# A Nanobody on the Ile44 Face of a Ubiquitin-like Domain

## The target surface

The target was a ubiquitin-like domain from Endopterygota. In ubiquitin itself, the surface around Ile44 is a well-known recognition site, and the binder, a nanobody, was modelled on the matching face here. The middle of that face is largely hydrophobic, with the target's Leu8, Ile44, Ile49, Val68 and Met70. Basic residues lie around it: Lys42, Lys65 and Arg91.

Target sequence: MIITLKNLQQQTFTIEIDPSKTVKDLKDKIEAQEKYPALHQKLIYAGKILVDDDPLTQYNIDEKKFIVVMVSKPKVAETSTSNTDDAAKERTRYF

Starting binder sequence: QVQLQESGGGLVQAGGSLRLSCTTSGLISLIDMLSWFRQAPGEEREFVGAIIIKFGLTDYADSVKGRFTISRDNAKNTFYLQMNSLKTEDTAVYYCAAMDFDIGYSSGYYHYWGQGTQVTVSS

Predicted starting complex, target first:
Amino acid sequence: MIITLKNLQQQTFTIEIDPSKTVKDLKDKIEAQEKYPALHQKLIYAGKILVDDDPLTQYNIDEKKFIVVMVSKPKVAETSTSNTDDAAKERTRYF
Amino acid sequence: QVQLQESGGGLVQAGGSLRLSCTTSGLISLIDMLSWFRQAPGEEREFVGAIIIKFGLTDYADSVKGRFTISRDNAKNTFYLQMNSLKTEDTAVYYCAAMDFDIGYSSGYYHYWGQGTQVTVSS
């Protein structure tokens, strides 16, 4: 099947994959093609975050629609530390 | 923590329009995605549409694409579902739901739900 993905800048690309493969396999193909680190990818389809061990068939992906791909920032590269008055929680950032 | 409340439901004729509101309160900065679901009597809850809040990126179920639009009013902490060209099959209780991406993740897990608002589309 041919999957259309959209990043947060609304740019699209396609991945060809066997639908019997897992979400993890899809993330590995995205990494190979687009260089998004597979471990930092979050894939969203029809209001659900896709889970690595699930087969793609479980999500009933329509080839005419898109999957959103989000990538978290590397933590070690953060150079600006804002002084937070409240140190309760750090929020993950996505690109 | 986060509270959601839907409003704007009611009776409307087929072909008509209706706008639902989802008012958010509490620690709303924790919400990454807000979604609309609907459930007709005797049916499973169905995804309608979602917005990834920070980026304004939307997605919709095929059954509503081109007819329904999600929008936001930041000043009022309110999300809208504009429903146009309504059909009798759009009759359902509509829910807004919100997801925090940092509380861990599983497919389809929403941490916060509204109580629902009834939409009835008559022919």
């Amino acid at each position: 099947m041919i999957i259309t993905l959209k990043n947060l800048q609304q740019q699209t690309f396609t991945i060809e994959i066997d639908p019997s493969k897992t979400v993890k396999d899809l993330k590995d193909k995205i990494e190979a093609q687009e260089k998004y680190p597979a471990l930092h990818q979050k894939l969203i389809y029809a209001g659900k975050i896709l889970v690595d061990d699930d087969p793609l068939t479980q999500y009933n992906i329509d080839e005419k629609k898109f999957i959103v791909v989000m990538v978290s920032k590397p933590k070690v590269a953060e150079t600006s530390t804002s002084n937070t008055d409240d140190a309760a929680k750090e929020r993950t950032r996505y690109f | 923590q986060v509270q959601l409340q839907e409003s704007g439901g009611g009776l409307v004729q087929a072909g008509g329009s209706l706008r639902l509101s989802c008012t958010t309160s509490g620690l709303i900065s924790l919400i990454d995605m807000l979604s609309w679901f609907r459930q007709a009597p005797g049916e499973e809850r169905e995804f309608v549409g979602a917005i990834i809040i920070k980026f304004g990126l939307t997605d919709y179920a095929d059954s509503v694409k081109g007819r329904f639009t999600i929008s936001r009013d930041n000043a009022k902490n309110t999300f809208y579902l504009q429903m146009n060209s309504l059909k009798t099959e759009d009759t359902a209780v509509y829910y807004c739901a919100a997801m925090d991406f940092d509380i861990g993740y599983s497919s389809g897990y929403y941490h916060y739900w509204g109580q629902g608002t009834q939409v009835t589309v008559s022919s």

Residues are numbered sequentially along each chain, not by an antibody scheme. In the starting model, binder Phe101 in CDR3 covered the hydrophobic center, helped by Ile52, Phe55 and Leu57 from CDR2. Binder Asp32, Asp100 and Asp102 all paired with the target's Arg91. Structures and outcomes alike are computed, not measured: each verdict rests on how a structure prediction model scored the interface.

Each trial altered the incumbent, the best design so far, and a substitution was carried forward only if its score was superior.

## The CDR3 aromatic and the CDR2 edge

Trial 1 made the substitution F101L. Phe101 of the binder had packed against the target's Lys42, Ile44, Ile49, Met70 and Tyr94. The variant was far inferior by the score, and the incumbent stayed. The model could not place it reliably, so Leu101 had no contacts to read. Leucine probably filled the space less well than the larger aromatic ring.

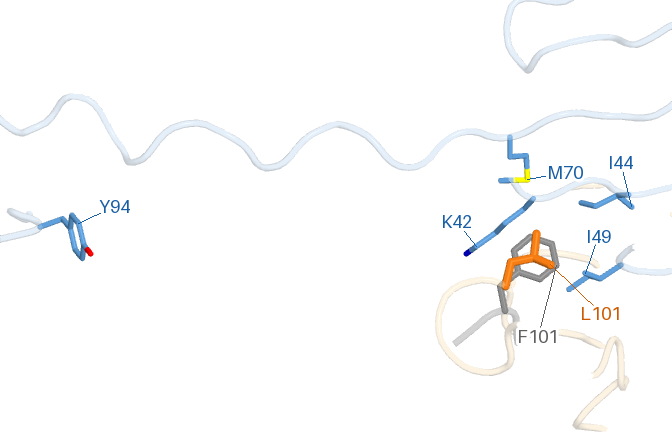
Close-up of F101L, with the old side chain gray, the new one orange and the target's Lys42, Ile44, Ile49, Met70 and Tyr94 blue. Dashes in these pictures mark polar contacts in a single prediction; the text goes by what most predictions agree on, which may be fewer bonds.

Trial 2 tried F101Y at the same position, keeping the ring and adding a hydroxyl. Again the score was far inferior to the incumbent's, which was retained. No trustworthy placement emerged here either. The added polar group may have suited these mostly hydrophobic surroundings poorly.

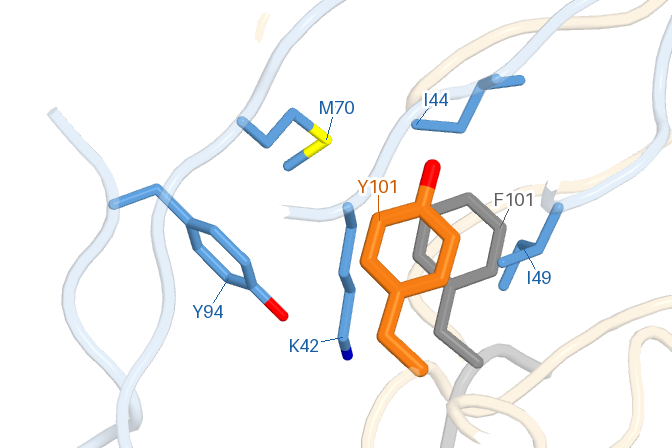
Close-up of F101Y with the target's Lys42, Ile44, Ile49, Met70 and Tyr94.

Trial 3 combined F55V and D59Y in CDR2. Phe55 had packed on the target's Leu8, while Asp59 had only grazed its Ala46 and Lys65. By the score the pair was far inferior, and neither substitution was kept. Val55 still met Leu8, and Tyr59 now packed on the target's Phe66 and Val68. The binder shifted, however, losing the hydrogen bond from Tyr60's backbone to Lys65 and the one from Asp102 to Thr92. The trial could not separate the two effects.

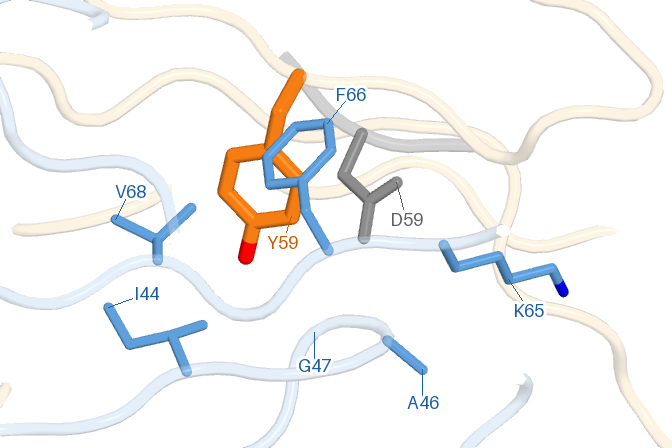
Close-up of D59Y with the target's Ile44, Ala46, Gly47, Lys65, Phe66 and Val68.

Trial 4 introduced S106W in CDR3, where Ser106 had only a slight contact with the target's Val51. The result was far inferior by the score; the incumbent stood. Trp106 touched Val51 no more firmly, while Asp102 lost its salt bridge with Arg91 and Tyr105 its packing on Ile49. The bulk of tryptophan may have disturbed its neighbors.

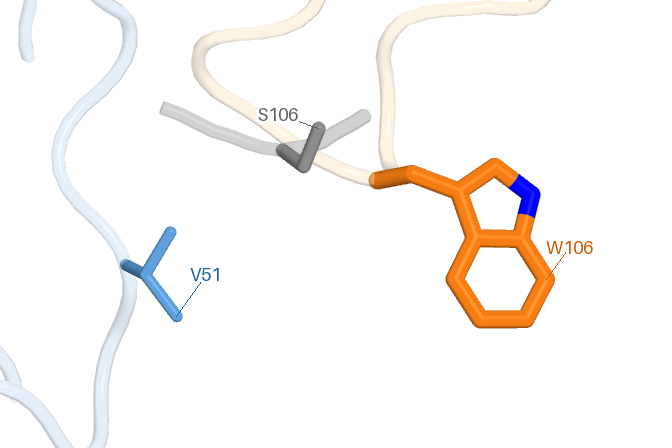
Close-up of S106W with the target's Val51.

## The CDR1 acid and the CDR3 loop

Trial 5 tested D32Y in CDR1. Asp32 had formed a salt bridge with the target's Arg91. This variant was far inferior by the score and was dropped. Its placement was too uncertain to give contacts for Tyr32. Loss of the negative charge opposite Arg91 is a likely contributor.

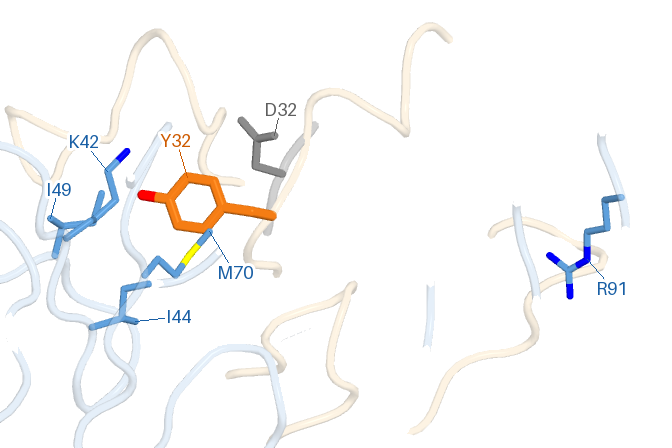
Close-up of D32Y with the target's Lys42, Ile44, Ile49, Met70 and Arg91.

Trial 6 made D102N. Asp102 had packed on and salt-bridged the target's Arg91, and had hydrogen-bonded to Thr92, including its backbone. The variant was inferior by the score, so Asp102 remained. Asn102 held no lasting contact, and Arg91 also lost its salt bridges with Asp32 and Asp100 and its hydrogen bond from Leu30's backbone. Asparagine is close to aspartate in size, so the missing charge is the likely cause.

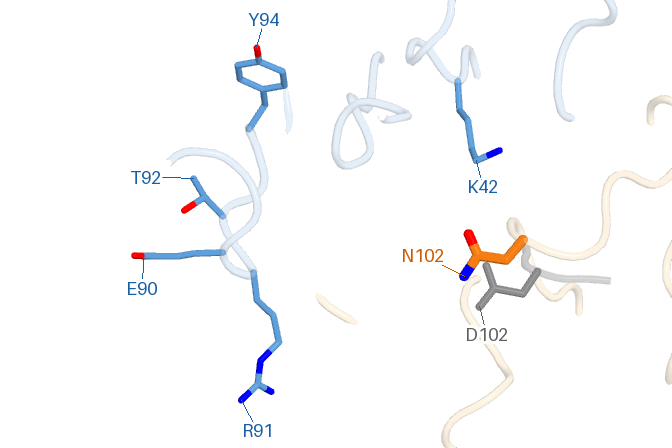
Close-up of D102N with the target's Lys42, Glu90, Arg91, Thr92 and Tyr94.

Trial 7 made Y110S. Tyr110 had packed on the target's Gly47 and hydrogen-bonded to its backbone. Its replacement proved inferior by the score, and the incumbent continued. Ser110 made no steady contact and the binder moved. Met99 gained packing on Gly47, Tyr109 gained packing on Ile49, and Gly108's backbone gained a hydrogen bond to Lys42. In exchange, Ile52 left Val68, Phe101 left Tyr94, and Asp100 lost Arg91. Serine was probably too small to replace the tyrosine.

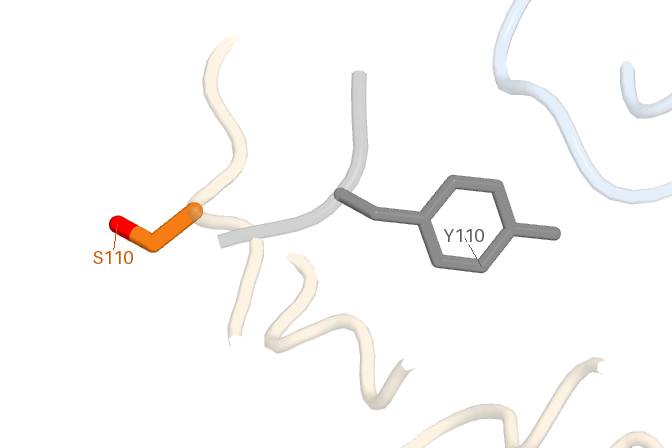
Close-up of Y110S, with the old binder laid onto the new pose and no target residue close enough to be drawn.

Trial 8 returned to CDR1 with D32E, which kept the charge that had paired with the target's Arg91 but lengthened the side chain. It too was far inferior by the score and was not adopted. The model gave no dependable placement. Since the charge was unchanged, the extra length is the likelier problem.

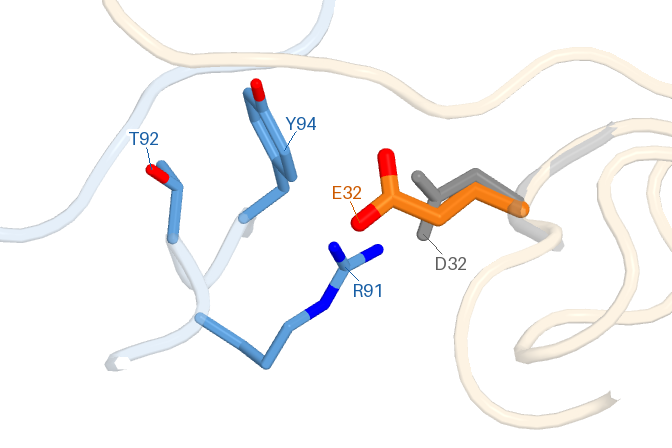
Close-up of D32E, with the variant laid onto the earlier design's pose and the target's Arg91, Thr92 and Tyr94 drawn.

Trial 9 made S107L in CDR3, where Ser107 had made only passing contact with the target's Val51. The score was inferior, leaving the incumbent in place. Leu107 found no stable partner. The binder shifted, and Arg91 lost the hydrogen bond from Leu30's backbone and the salt bridges with Asp32 and Asp100. The larger side chain may have been hard to accommodate.

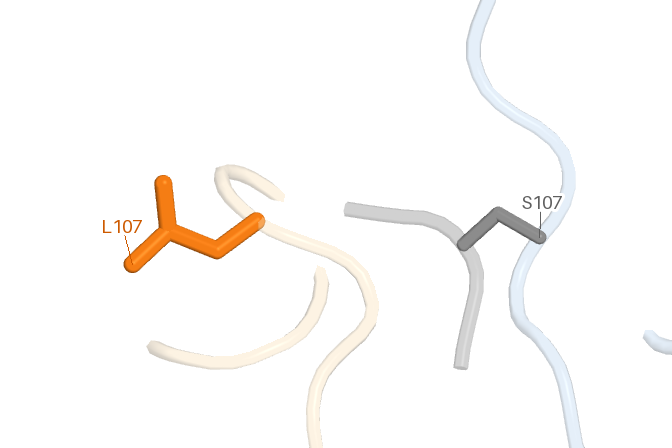
Close-up of S107L, with the old binder laid onto the new pose and no target residue close enough to be drawn.

## The CDR2 core and the CDR1 tip

Trial 10 made I52V. Ile52 in CDR2 had packed on the target's Val68. Small as the change was, the variant was far inferior by the score, and isoleucine stayed. No confident placement was available to show what Val52 touched. A shorter side chain probably covered the hydrophobic surface less fully.

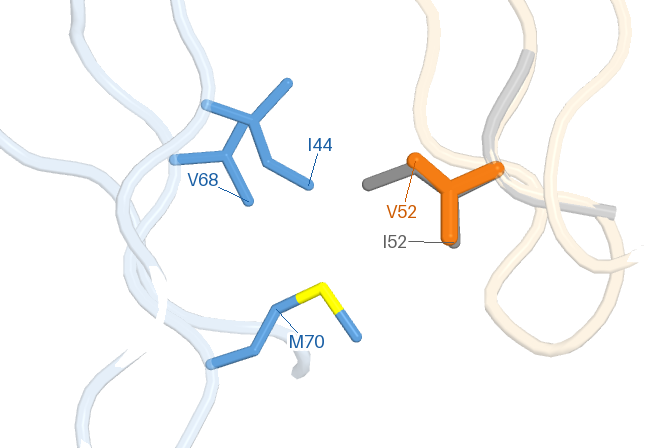
Close-up of I52V, with the variant laid onto the earlier design's pose and the target's Ile44, Val68 and Met70 drawn.

Trial 11 paired S29E with L30D in CDR1. Ser29 had only skimmed the target's Arg91, whereas Leu30 had packed on it and hydrogen-bonded to it through its backbone. Together they were inferior by the score, and both were discarded. Neither new acid held a steady contact. Asp32 lost its salt bridge with Arg91, and Asp102 its hydrogen bond to Thr92's backbone. Added negative charge evidently did not guarantee pairing with Arg91, though the two effects remain unseparated.

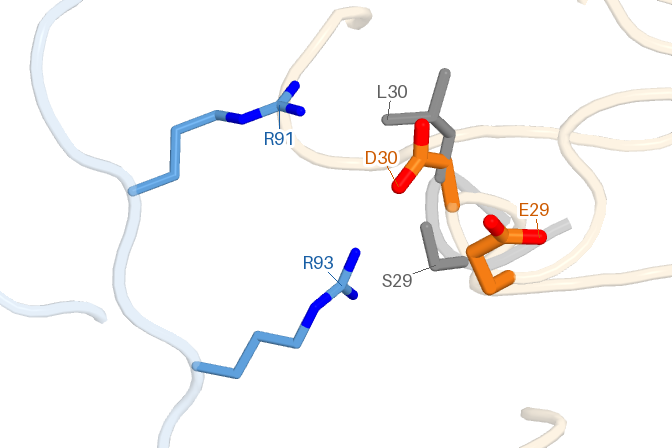
Close-up of S29E and L30D with the target's Arg91 and Arg93.

## The CDR3 loop

Trial 12 made G104A. Gly104 had no steady contact with the target. The variant was superior by the score and became the incumbent, carrying Ala104 forward. The new methyl group made slight contact with the target's Ile49, while Asp102 lost its hydrogen bond to Thr92's backbone and Tyr105 its packing on Ile49. These contacts do not account for the gain.

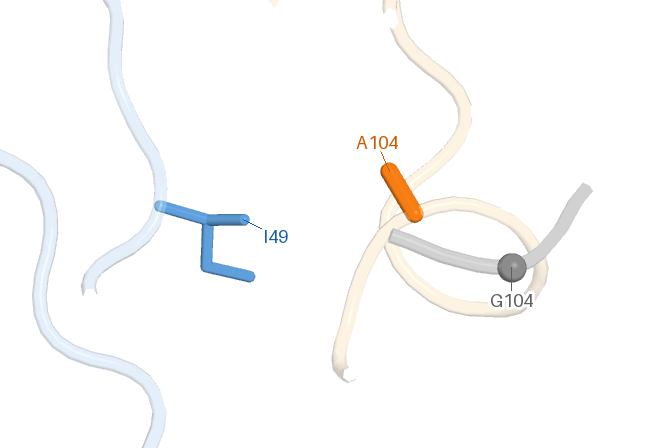
Close-up of G104A with the target's Ile49.

Trial 13 made D102E. In the new incumbent's model, Asp102 packed on the target's Lys75 rather than pairing with Arg91. Glutamate was superior by the score, so E102 joined A104 in the incumbent. Glu102 formed a salt bridge with the target's Lys42, although Phe101 lost its packing on Tyr94. The longer acid probably reached a basic partner that aspartate had not.

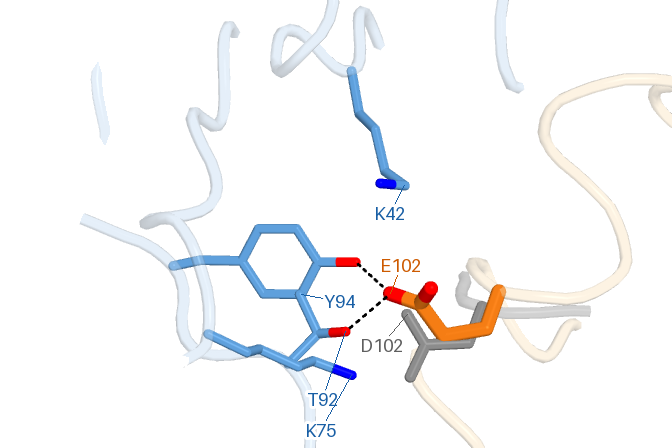
Close-up of D102E with the target's Lys42, Lys75, Thr92 and Tyr94.

Trial 14 made S107D, again replacing a serine that merely brushed the target's Val51. It came out inferior by the score, and Ser107 was kept. Asp107 lightly touched Val51 and Arg93, the binder shifted, and Tyr60's backbone lost its hydrogen bond to Lys65. An acid near Arg93 might have been expected to help, but no salt bridge appeared.

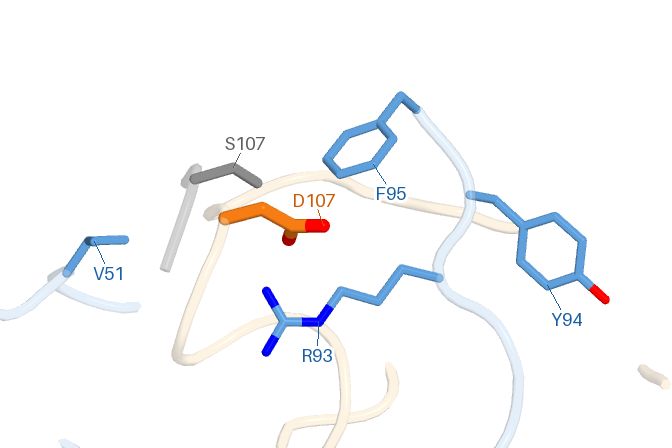
Close-up of S107D with the target's Val51, Arg93, Tyr94 and Phe95.

Trial 15 combined S106R and Y109L. Ser106 had slight contact with the target's Val51, and Tyr109 had no steady contact. The pair was superior by the score, and both substitutions entered the incumbent. Yet Arg106 still only grazed Val51, and Leu109 met nothing lasting. Tyr60's backbone hydrogen bond to Lys65 and Phe101's packing on Lys42 were lost. The contacts leave the gain unexplained, and neither substitution can claim it alone.

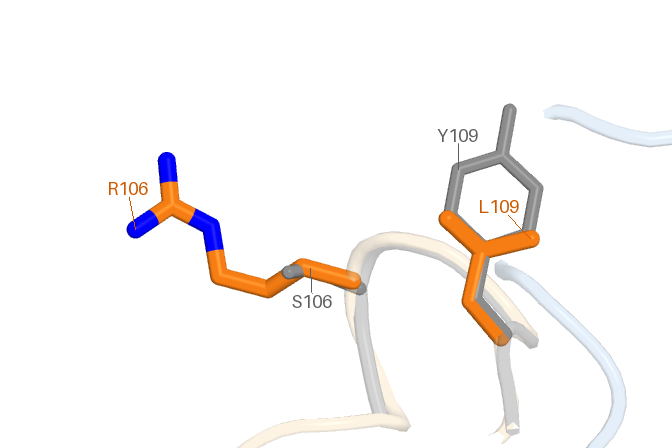
Close-up of S106R and Y109L, with no target residue close enough to be drawn.

## Where CDR2 and CDR3 meet the target

Trial 16 combined F55Y and S107T. In the incumbent, Phe55 packed on the target's Leu8, Met70 and Tyr94, and Ser107 grazed Val51. The double variant was far inferior by the score, so neither change was kept. Tyr55 held Leu8 and Met70 but not Tyr94, and Thr107 still brushed Val51. The binder shifted: Phe101 regained Lys42, but Glu102 lost its packing on Thr92 and its hydrogen bond to Tyr94. The cause could lie with either substitution.

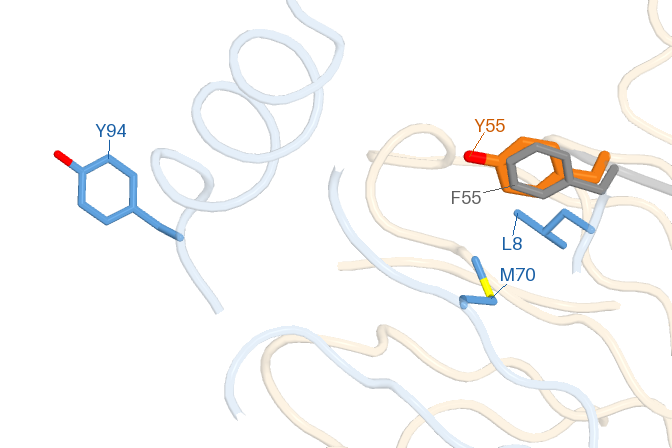
Close-up of F55Y with the target's Leu8, Met70 and Tyr94.

Trial 17 made I103L in CDR3, where Ile103 had no steady target contact. The variant was far inferior by the score, and isoleucine remained. Leu103 had no steady contact either, so the interface offers no explanation.

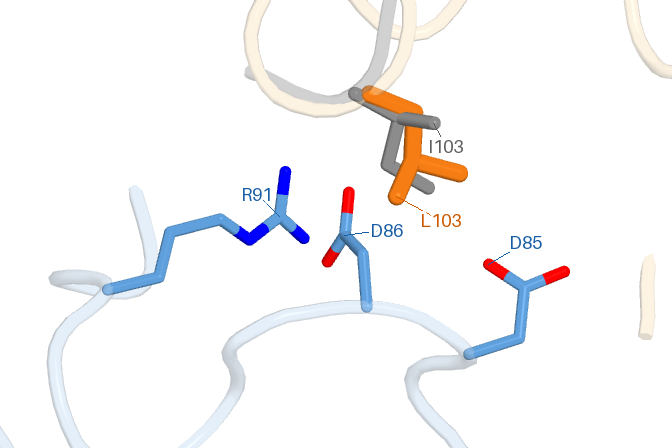
Close-up of I103L, with the old binder laid onto the new pose and the target's Asp85, Asp86 and Arg91 drawn.

Trial 18 made L57V in CDR2. Leu57 had packed on the target's Val68. The shorter residue was far inferior by the score, and the incumbent held. Val57 only grazed Gln10 and Val68. Phe55 lost Tyr94, and Glu102 lost both Thr92 and its hydrogen bond to Tyr94. Reduced hydrophobic bulk is the likely reason.

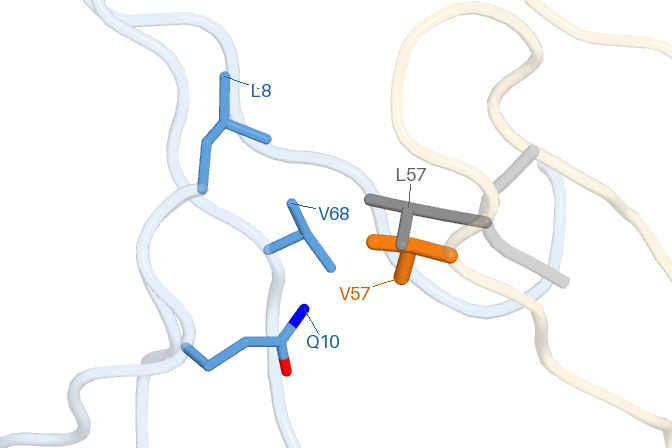
Close-up of L57V with the target's Leu8, Gln10 and Val68.

Trial 19 paired I53V with I103L. Neither isoleucine had touched the target steadily. The combination was far inferior by the score and was rejected. The new residues made no steady contacts; Phe101 gained packing on Lys42, while Glu102 lost Thr92. I103L had scored far inferior alone, so the separate effect of I53V is unknown.

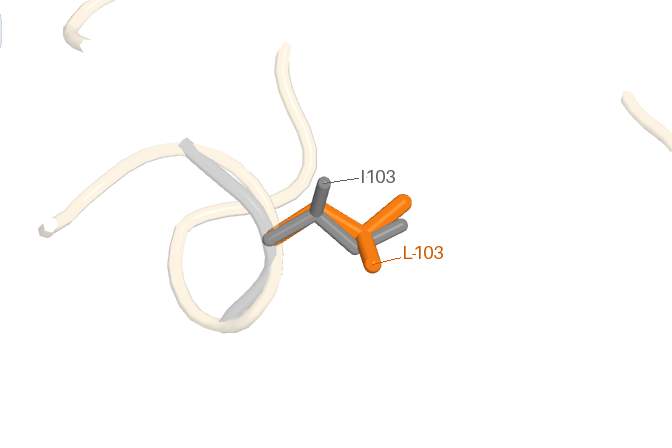
Close-up of I103L in the trial that paired it with I53V, with no target residue close enough to be drawn.

## The complete interface

The overall best was the design that emerged from trial 15, carrying G104A, D102E, S106R and Y109L. It was far superior to the starting design by the score, with a confidently predicted interface. In its model, Asp32 paired with the target's Lys89 instead of Arg91, and Glu102 with Lys42.

Final binder sequence: QVQLQESGGGLVQAGGSLRLSCTTSGLISLIDMLSWFRQAPGEEREFVGAIIIKFGLTDYADSVKGRFTISRDNAKNTFYLQMNSLKTEDTAVYYCAAMDFEIAYRSGLYHYWGQGTQVTVSS

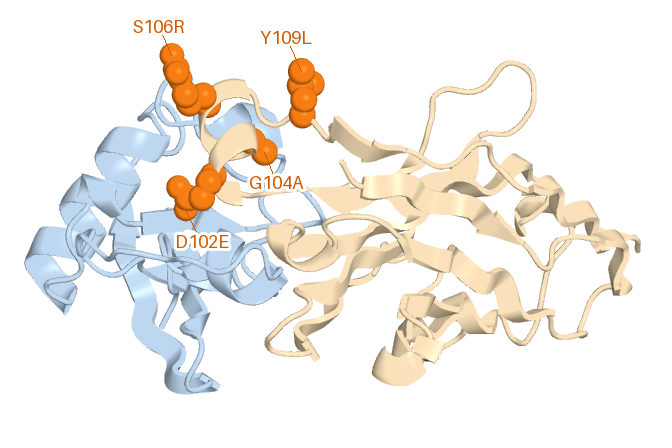
The whole final complex, with the target pale blue, the binder pale orange and the side chains that differ from the start shown as orange spheres.

## What this target wants from a binder

The predictions favor a well-filled hydrophobic center. Phe101 should stay phenylalanine, since both leucine and tyrosine scored far inferior. Ile52 and Leu57 should keep their full size, as valine did poorly at each. Phe55 also looks worth keeping, though it was only ever changed alongside another residue.

Around that center, the predictions favor well-placed acids facing the target's basic residues. Position 32 favored aspartate over both tyrosine and the longer glutamate. Position 102 favored an acid: asparagine was inferior to aspartate in the starting design, and glutamate was superior to it once Ala104 was present. Extra acids at 29 and 30 together, or at 107, did not help. Tyr110, which meets the target's Gly47, was favored over serine.

Residues with little contact still mattered. Alanine was favored over glycine at 104, and isoleucine over leucine at 103, for reasons the contacts do not show. Serine at 107 was favored over leucine and aspartate, with threonine tested only in a pair. At 106, tryptophan is best avoided; arginine was accepted together with Leu109, so their separate contributions remain open.